User: The target is a winged helix-turn-helix domain-containing protein from Eubacteriales, possibly a single domain of it, and the binder is a nanobody.

Target sequence: MDKLDYAILNVLQENQCFRKIQAITRNDIMNVLEIKKVTLHRRVNQLVLSGYIAKGLHEGREHTYYITDIGLKLLEEELG

Starting design: QVQLQESGGGLVQAGGSLRLSCAASGRTLILAAMGWFRQAPGKEREFVATVNWLTDSTVYADFVKGRFTLSRDNAKNMVYLQMNSLKPEDTAVYYCGAATIARGRNRVSAMNYWGQGTQVTVSS

Backbone model:
């Protein structure tokens, strides 16, 4: 976990993306953090595999993502 | 939950230099941008320089014209503003600002956290 990973988790928490219907796209995250698309794609996939975020409902043909309870606990622990 | 502490302000003659420092502490892992703003007496706080902490991309206000350089120390959660060729119109309280997003980091409204400010006075 590095600073980009925590920034992604924090964006999802700040936008209240806690459930499938609240999930946002990679483009939404990319625009907020002003990072490159390919970098975000790889990190989002890794965060899903680790269980910190999950895929939500599709927005058109785009995947969406929300933060899981495990991801929220990770953010809480890194504050301490 | 993020605390910002400025240092390095003071009195300097026109043409002189100062180096401002800002230390971030607390919940710093969520920060995406940090930098400097200033407020002269009777004026609104205005953008000086900020860096995207994820990409190292920096942006400067037009009035800087290469006189100020923003740098950072990632390990210490520090940003620095090297101010050269100072003019009396640079006299202001300089505020460290930090944000959880990088978009719009040239605007006061984008900052989530502020320091208490450090006075810079440039005498003619």
């Amino acid at each position: 976990m590095d600073k980009l990973d925590y920034a992604i988790l924090n964006v999802l928490q700040e936008n209240q993306c806690f459930r499938k219907i609240q999930a946002i796209t990679r483009n939404d995250i990319m625009n907020v953090l002003e990072i490159k698309k390919v970098t975000l794609h790889r990190r989002v996939n890794q965060l899903v595999l680790s269980g910190y975020i999950a895929k939500g409902l599709h927005e058109g043909r785009e995947h969406t993502y929300y933060i899981t309870d495990i991801g929220l606990k990770l953010l809480e622990e890194e504050l301490g | 939950q993020v605390q910002l502490q400025e240092s390095g302000g003071g009195l300097v003659q026109a043409g002189g230099s100062l180096r401002l420092s800002c230390a971030a502490s607390g919940r710093t892992l969520i920060l995406a941008a940090m930098g400097w703003f200033r407020q002269a007496p009777g004026k609104e706080r205005e953008f000086v320089a900020t860096v995207n902490w994820l990409t190292d991309s920096t942006v400067y206000a037009d009035f800087v014209k290469g006189r100020f350089t923003l740098s950072r120390d990632n390990a210490k959660n520090m940003v620095y503003l090297q101010m050269n060729s100072l003019k009396p119109e640079d006299t202001a309280v300089y505020y460290c600002g930090a944000a959880t997003i990088a978009r719009g980091r040239n605007r006061v409204s984008a900052m989530n956290y502020w320091g208490q400010g450090t006075q810079v006075t440039v005498s003619s």

How does this design sit on the target?

Model: Its binding loops cover a mostly helical patch. CDR1 meets target Lys3, Tyr6, Asn10 and Leu79. In CDR2, binder Leu54 nestles among target Lys3, Leu4, Ala7, Leu33 and Ile35. CDR3 pairs its backbone with that of target Val32 and forms a salt bridge to target Glu34. Numbering is sequential along each chain, with no antibody scheme. All structures and binding effects here are computed, not measured.

User: What does I101E/R103D do?

Model: It is predicted to weaken binding, so the starting design remains the running best. Binder Ile101 and Arg103 both rest against target Val32, and Arg103 also touches target Glu34. The variant has no reliable placement. Adding two acids while removing a positive charge may be too much beside that glutamate.

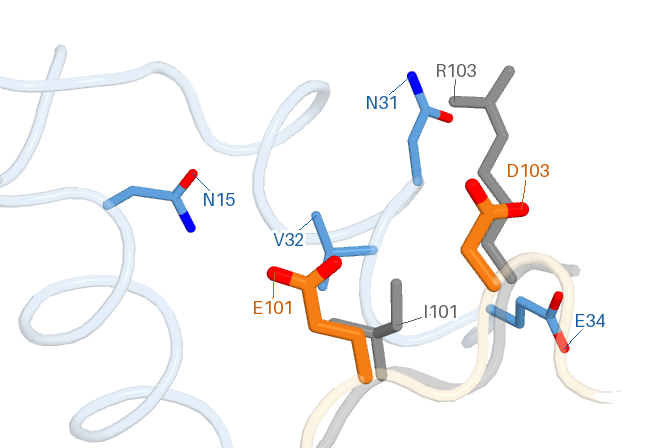
I101E/R103D near target Val32 and Glu34, with old side chains gray, new ones orange and target residues blue. These views use one predicted model apiece and draw its polar contacts as dashes; only those that persist from model to model count as bonds in the text.

User: And L29R?

Model: This replacement is expected to hurt and is dropped. Binder Leu29 lies against target Tyr6, whereas the arginine variant cannot be placed with confidence. A nonpolar side chain probably suits this spot better than a charged one.

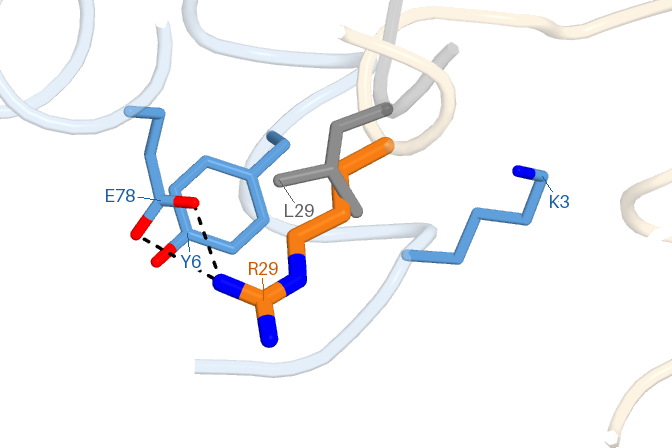
L29R with target Lys3, Tyr6 and Glu78.

User: What about A32V/A102S?

Model: This design is expected to be a much stronger binder and becomes the running best. Binder Ala32 only grazes target Leu33, while the larger valine packs against it. Binder Ser102 keeps the backbone hydrogen bond to target Val32 and adds a hydrogen bond to target Glu34. Meanwhile, binder Leu54 loses touch with target Ala7, and binder Arg103 with target Glu34. Filling a small hydrophobic gap and giving the glutamate a hydroxyl partner could both help, but this step does not separate them.

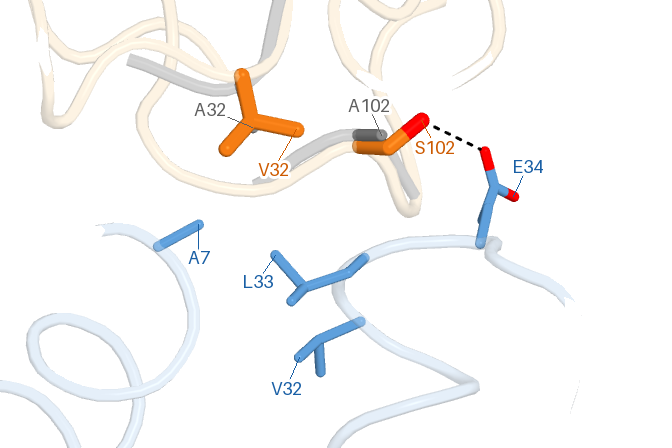
A32V/A102S with target Ala7, Val32, Leu33 and Glu34.

User: How does R27Y/R105A fare on that design?

Model: It is predicted to be very harmful and is not kept. Binder Arg27 hydrogen-bonds to the backbone of target Leu79; tyrosine lies against target Glu78 and Leu79 without that bond. Binder Arg105 only brushes target Glu34 here, and alanine makes no lasting contact. Losing two positive charges near acidic residues may matter, though the contacts hardly explain so large an effect.

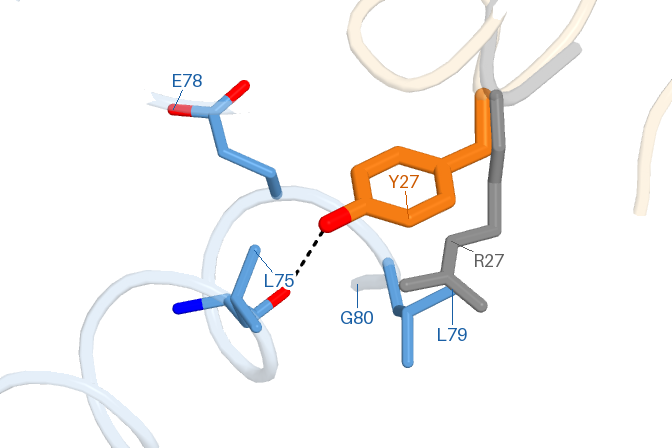
R27Y with target Leu75, Glu78 and Leu79.

User: What happens with R27F/T100I?

Model: Binding is predicted to weaken greatly, so the running best stands. Binder Phe27 meets target Tyr6 and Glu78 in place of Leu79. Binder Thr100 hydrogen-bonds to target Glu14, while isoleucine can only pack there and on target Asn10. Other contacts appear, but binder Val32 leaves target Leu33, and binder Ser102 loses its backbone bond to target Val32. The binder seems to shift away from its anchors.

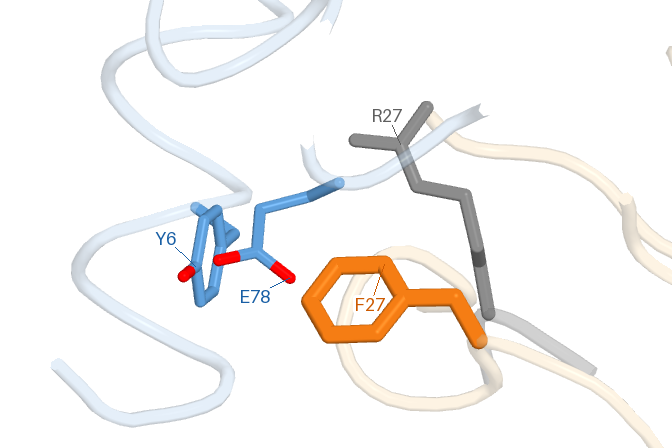
R27F with target Tyr6 and Glu78, the old binder laid onto the new pose.

User: And V32Y/S102K?

Model: By the model, this variant is far less likely to bind, and it is set aside. Binder Val32 and Ser102 both fit against target Leu33, with the serine also bonded to target Glu34. No dependable pose emerges with tyrosine and lysine, which may simply be too large for this close fit.

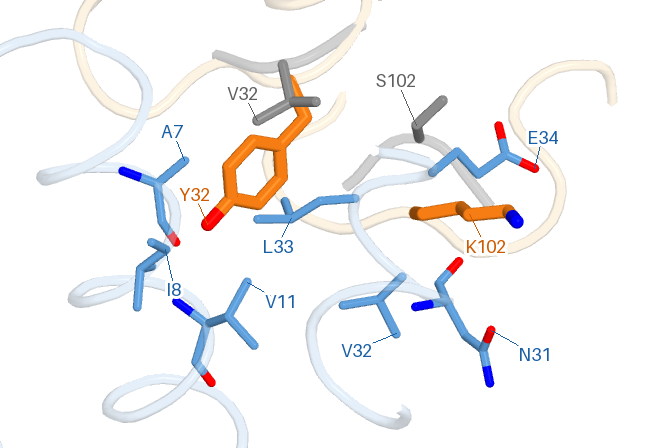
V32Y/S102K laid onto the earlier design's pose, with target Ala7, Val11, Leu33 and Glu34.

User: What does T28E/V32L do?

Model: It is expected to hurt badly and is discarded. Binder Thr28 bonds to target Lys3 through its backbone, and binder Val32 touches target Leu33; the variant's position is uncertain. A backbone bond gains nothing directly from an acidic side chain, and leucine may overfill the valine's space, but either replacement could be responsible.

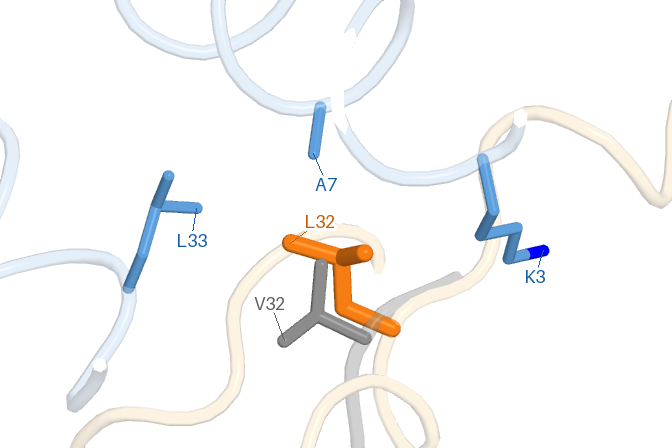
V32L with target Lys3, Ala7 and Leu33.

User: How about I30S/L54T?

Model: The result is expected to be a much weaker binder, so neither replacement stays. Binder Ile30 contacts target Asn10 and Leu79, and binder Leu54 sits among target Lys3, Leu4, Leu33 and Ile35. The variant finds no convincing fit, plausibly because small polar side chains bury less hydrophobic surface.

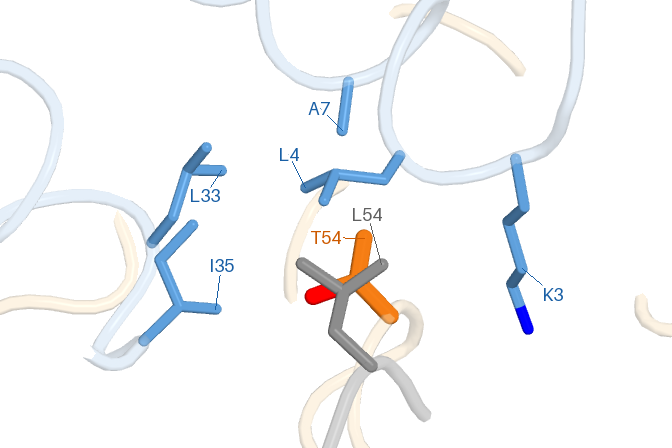
L54T with target Lys3, Leu4, Leu33 and Ile35.

User: What comes of L31I/N52R?

Model: This step is predicted to weaken binding sharply and is not carried forward. The backbone of binder Leu31 bonds to target Lys3, and binder Asn52 bonds to the backbone of target Leu33. The variant cannot be placed reliably. Arginine may be too long to reproduce asparagine's close approach, although isoleucine's branching could also disturb CDR1.

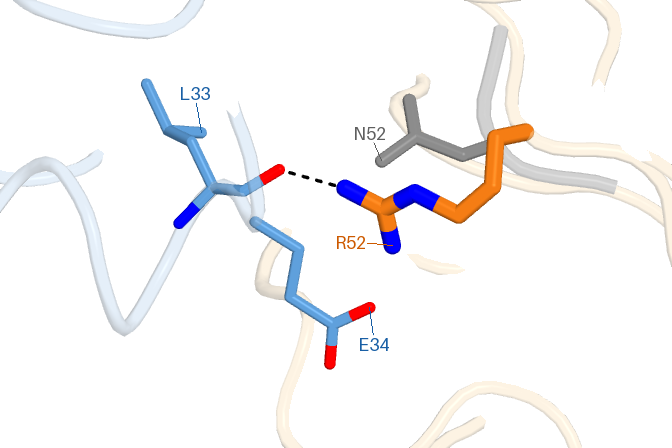
N52R with target Leu33 and Glu34.

User: And T55D/T100Y?

Model: The pair is predicted to be very harmful, leaving the running best unchanged. Binder Thr55 rests on target Ile35, which aspartate only skims. Binder Tyr100 reaches target Asn10 and Leu79 instead of bonding to Glu14. Binder Arg27 gains bonds near the target's C-terminus, but binder Ile30, Val32 and Ser102 all lose contacts, including the serine's backbone bond. The new contacts apparently do not compensate.

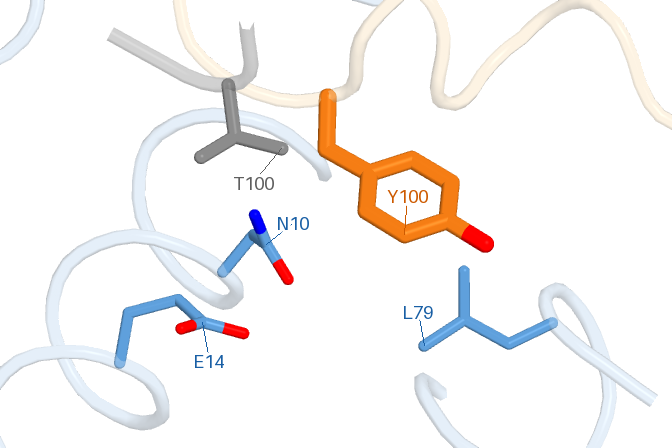
T100Y with target Asn10, Glu14 and Leu79.

User: What about T100Y alone?

Model: It is expected to hurt, though less than the pair, and is dropped too. Binder Tyr100 leans on target Glu14 without threonine's hydrogen bond. The ring may fit poorly here, and the comparison suggests that T55D adds harm of its own in the previous step.

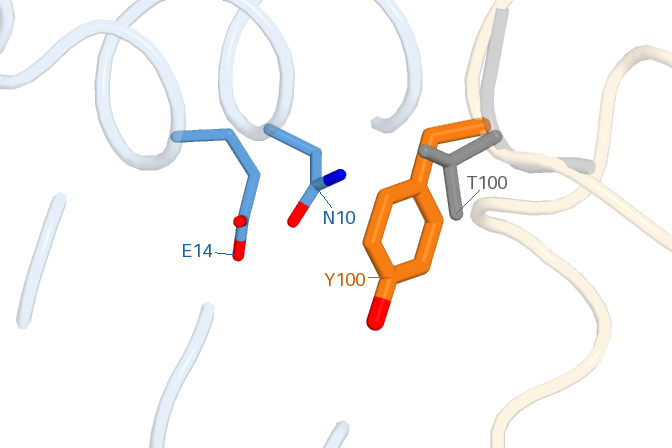
T100Y with target Asn10 and Glu14.

User: What does W53L do?

Model: It is predicted to strengthen binding and joins the running best. Binder Trp53 lies against target Lys3, whereas leucine hardly reaches it. The contacts do not explain the gain; perhaps removing the bulky ring lets neighbouring residues settle more easily.

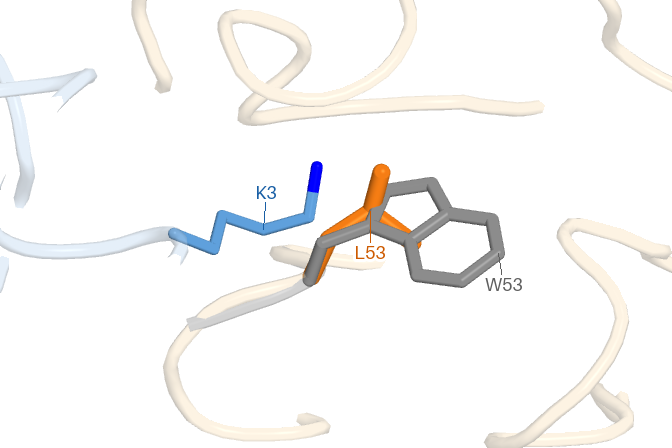
W53L with target Lys3.

User: How does L54F/S102L fare?

Model: This variant is much less likely to bind, by the model, and is rejected. Binder Leu54 occupies the patch around target Leu4, Leu33 and Ile35, and binder Ser102 bonds to target Glu34. No trustworthy pose remains after the change. Both replacements add bulk, and one removes a hydroxyl, so crowding or a lost hydrogen bond could be the cause.

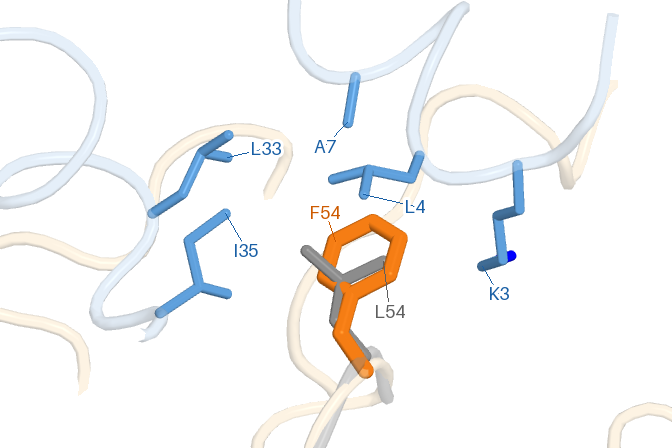
L54F with target Lys3, Leu4, Leu33 and Ile35.

User: And R27G/L29M?

Model: This step is predicted to be helpful, and both replacements enter the running best. Binder Gly27 gives up arginine's bond to target Leu79 and scarcely touches the target. Binder Leu29 has a contact with target Tyr6 and a backbone bond to target Lys3; methionine spreads across target Asp2, Lys3, Tyr6 and Glu78, its backbone bonding to Glu78 instead. Binder Leu53 also settles onto target Lys3. Methionine's flexible, uncharged reach is a plausible benefit, but glycine may help by letting the loop adjust.

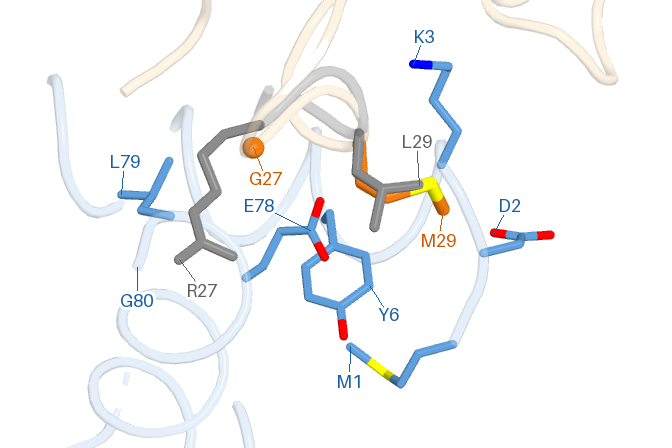
R27G/L29M with target Asp2, Lys3, Tyr6, Glu78 and Leu79.

User: What happens with L53W/S102R?

Model: It is expected to hurt greatly and is not adopted. Binder Leu53 contacts target Lys3, and binder Ser102 hugs target Val32, Leu33 and Glu34; the variant has no clear placement. Restoring tryptophan undoes an earlier predicted gain, and arginine may be too big for the serine's site despite the nearby negative charge.

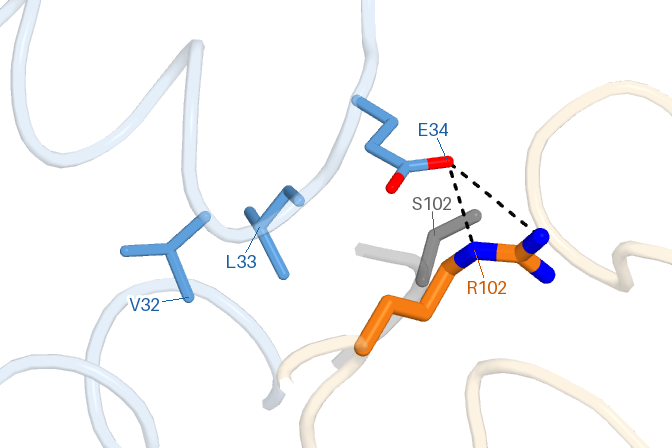
S102R with target Val32, Leu33 and Glu34.

User: What about L31V/V32I?

Model: The variant is expected to be a far weaker binder, so the running best holds. Binder Val31 keeps the backbone bond to target Lys3, and binder Ile32 still meets target Leu33. However, binder Asn52 loses its bond to target Leu33, and binder Arg103 comes away from target Val32, while binder Ile101 picks up target Glu14. Small shape changes in CDR1 seem to unsettle the other loops.

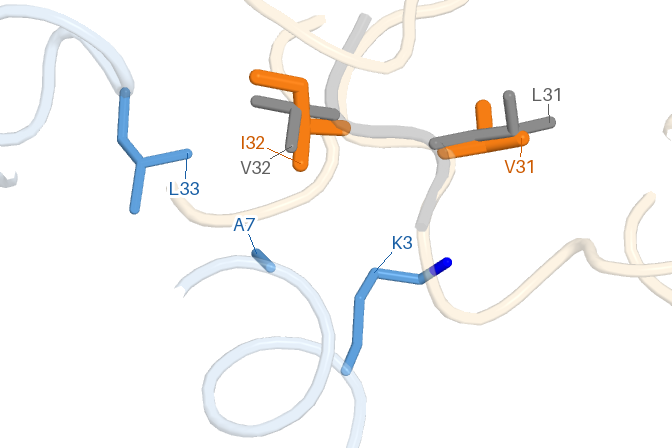
L31V/V32I with target Lys3, Ala7 and Leu33.

User: And L53Q/R105K?

Model: The pair is predicted to be harmless but brings no clear gain, so it is not kept. Binder Gln53 touches target Lys3 as leucine does, and binder Lys105 preserves the salt bridge to target Glu34. Each new side chain appears able to do the old one's job.

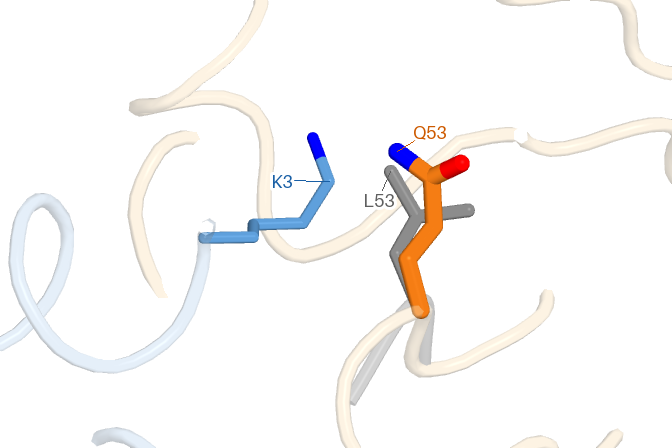
L53Q with target Lys3.

User: What does I101R/R103E do?

Model: By the model, this design is about as likely to bind, and the running best stays. Both binder positions still rest on target Val32, Glu103 keeps the backbone bond, and binder Thr100 gains a hydrogen bond to target Glu14. Backbone pairing can survive a change of side chain. Unlike I101E/R103D, this pair also preserves net charge, which may explain the difference.

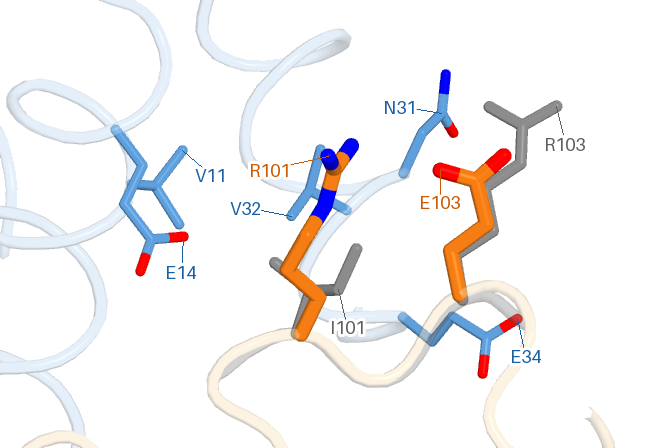
I101R/R103E with target Glu14, Val32 and Glu34.

User: How about T100S?

Model: It is predicted to weaken binding greatly and is dropped. In the running best, binder Thr100 only grazes target Asn10 and Leu33, while serine hydrogen-bonds to target Glu14. These contacts do not account for the loss. Threonine's small, branched, polar side chain may support the shape of CDR3.

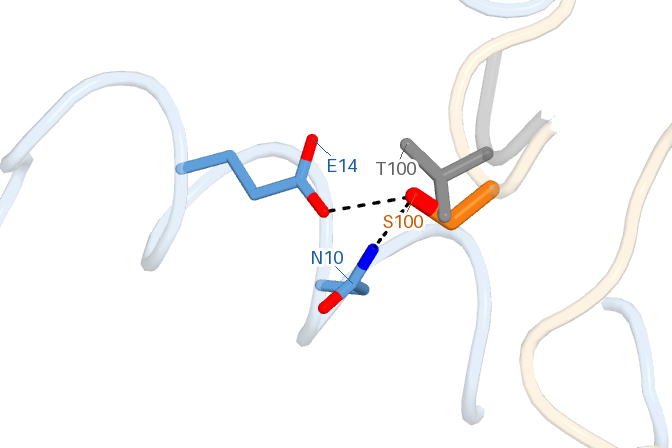
T100S with target Asn10 and Glu14.

User: Which design is best overall?

Model: The one carrying R27G/L29M/A32V/W53L/A102S, which is expected to be a much stronger binder than the start and has a confidently predicted interface.

Final design: QVQLQESGGGLVQAGGSLRLSCAASGGTMILVAMGWFRQAPGKEREFVATVNLLTDSTVYADFVKGRFTLSRDNAKNMVYLQMNSLKPEDTAVYYCGAATISRGRNRVSAMNYWGQGTQVTVSS

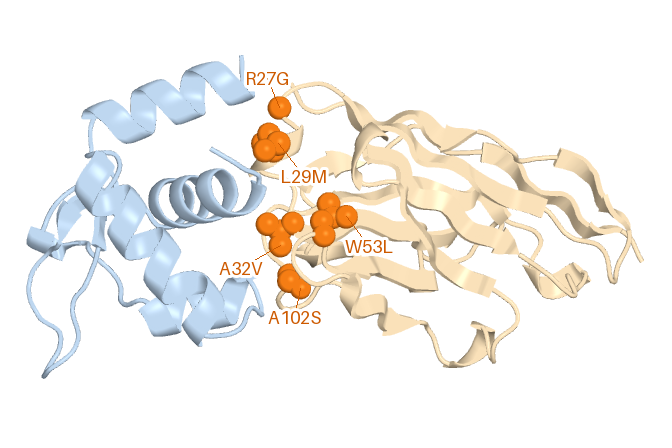
The whole final complex, with the target pale blue, the binder pale orange and side chains that differ from the start as orange spheres.

User: What does this target want from a binder?

Model: The predictions favor a close fit along target Val32 to Ile35. On the binder, that means valine at 32 against target Leu33, leucine at 54 in the neighbouring hydrophobic patch, threonine at 55 on target Ile35, and asparagine at 52 bonding to the target backbone. Binder positions 102 and 103 pair with the backbone of target Val32, while a small hydroxyl side chain at 102 and arginine or lysine at 105 engage target Glu34.

Around target Lys3, Tyr6 and Glu78, they favor CDR1 backbone bonds and a flexible, nonpolar methionine at binder 29, together with glycine at 27. At binder 53, leucine is preferred to tryptophan, and glutamine appears tolerated.

They argue against replacing binder Thr100, putting arginine at binder 29, or making both 101 and 103 acidic. Larger side chains at binder 32, 52 or 102 and departures from Leu54 also fare poorly, though that evidence comes from paired replacements. Extra contacts elsewhere are not expected to help when they cost the backbone bonds to target Val32 and Leu33.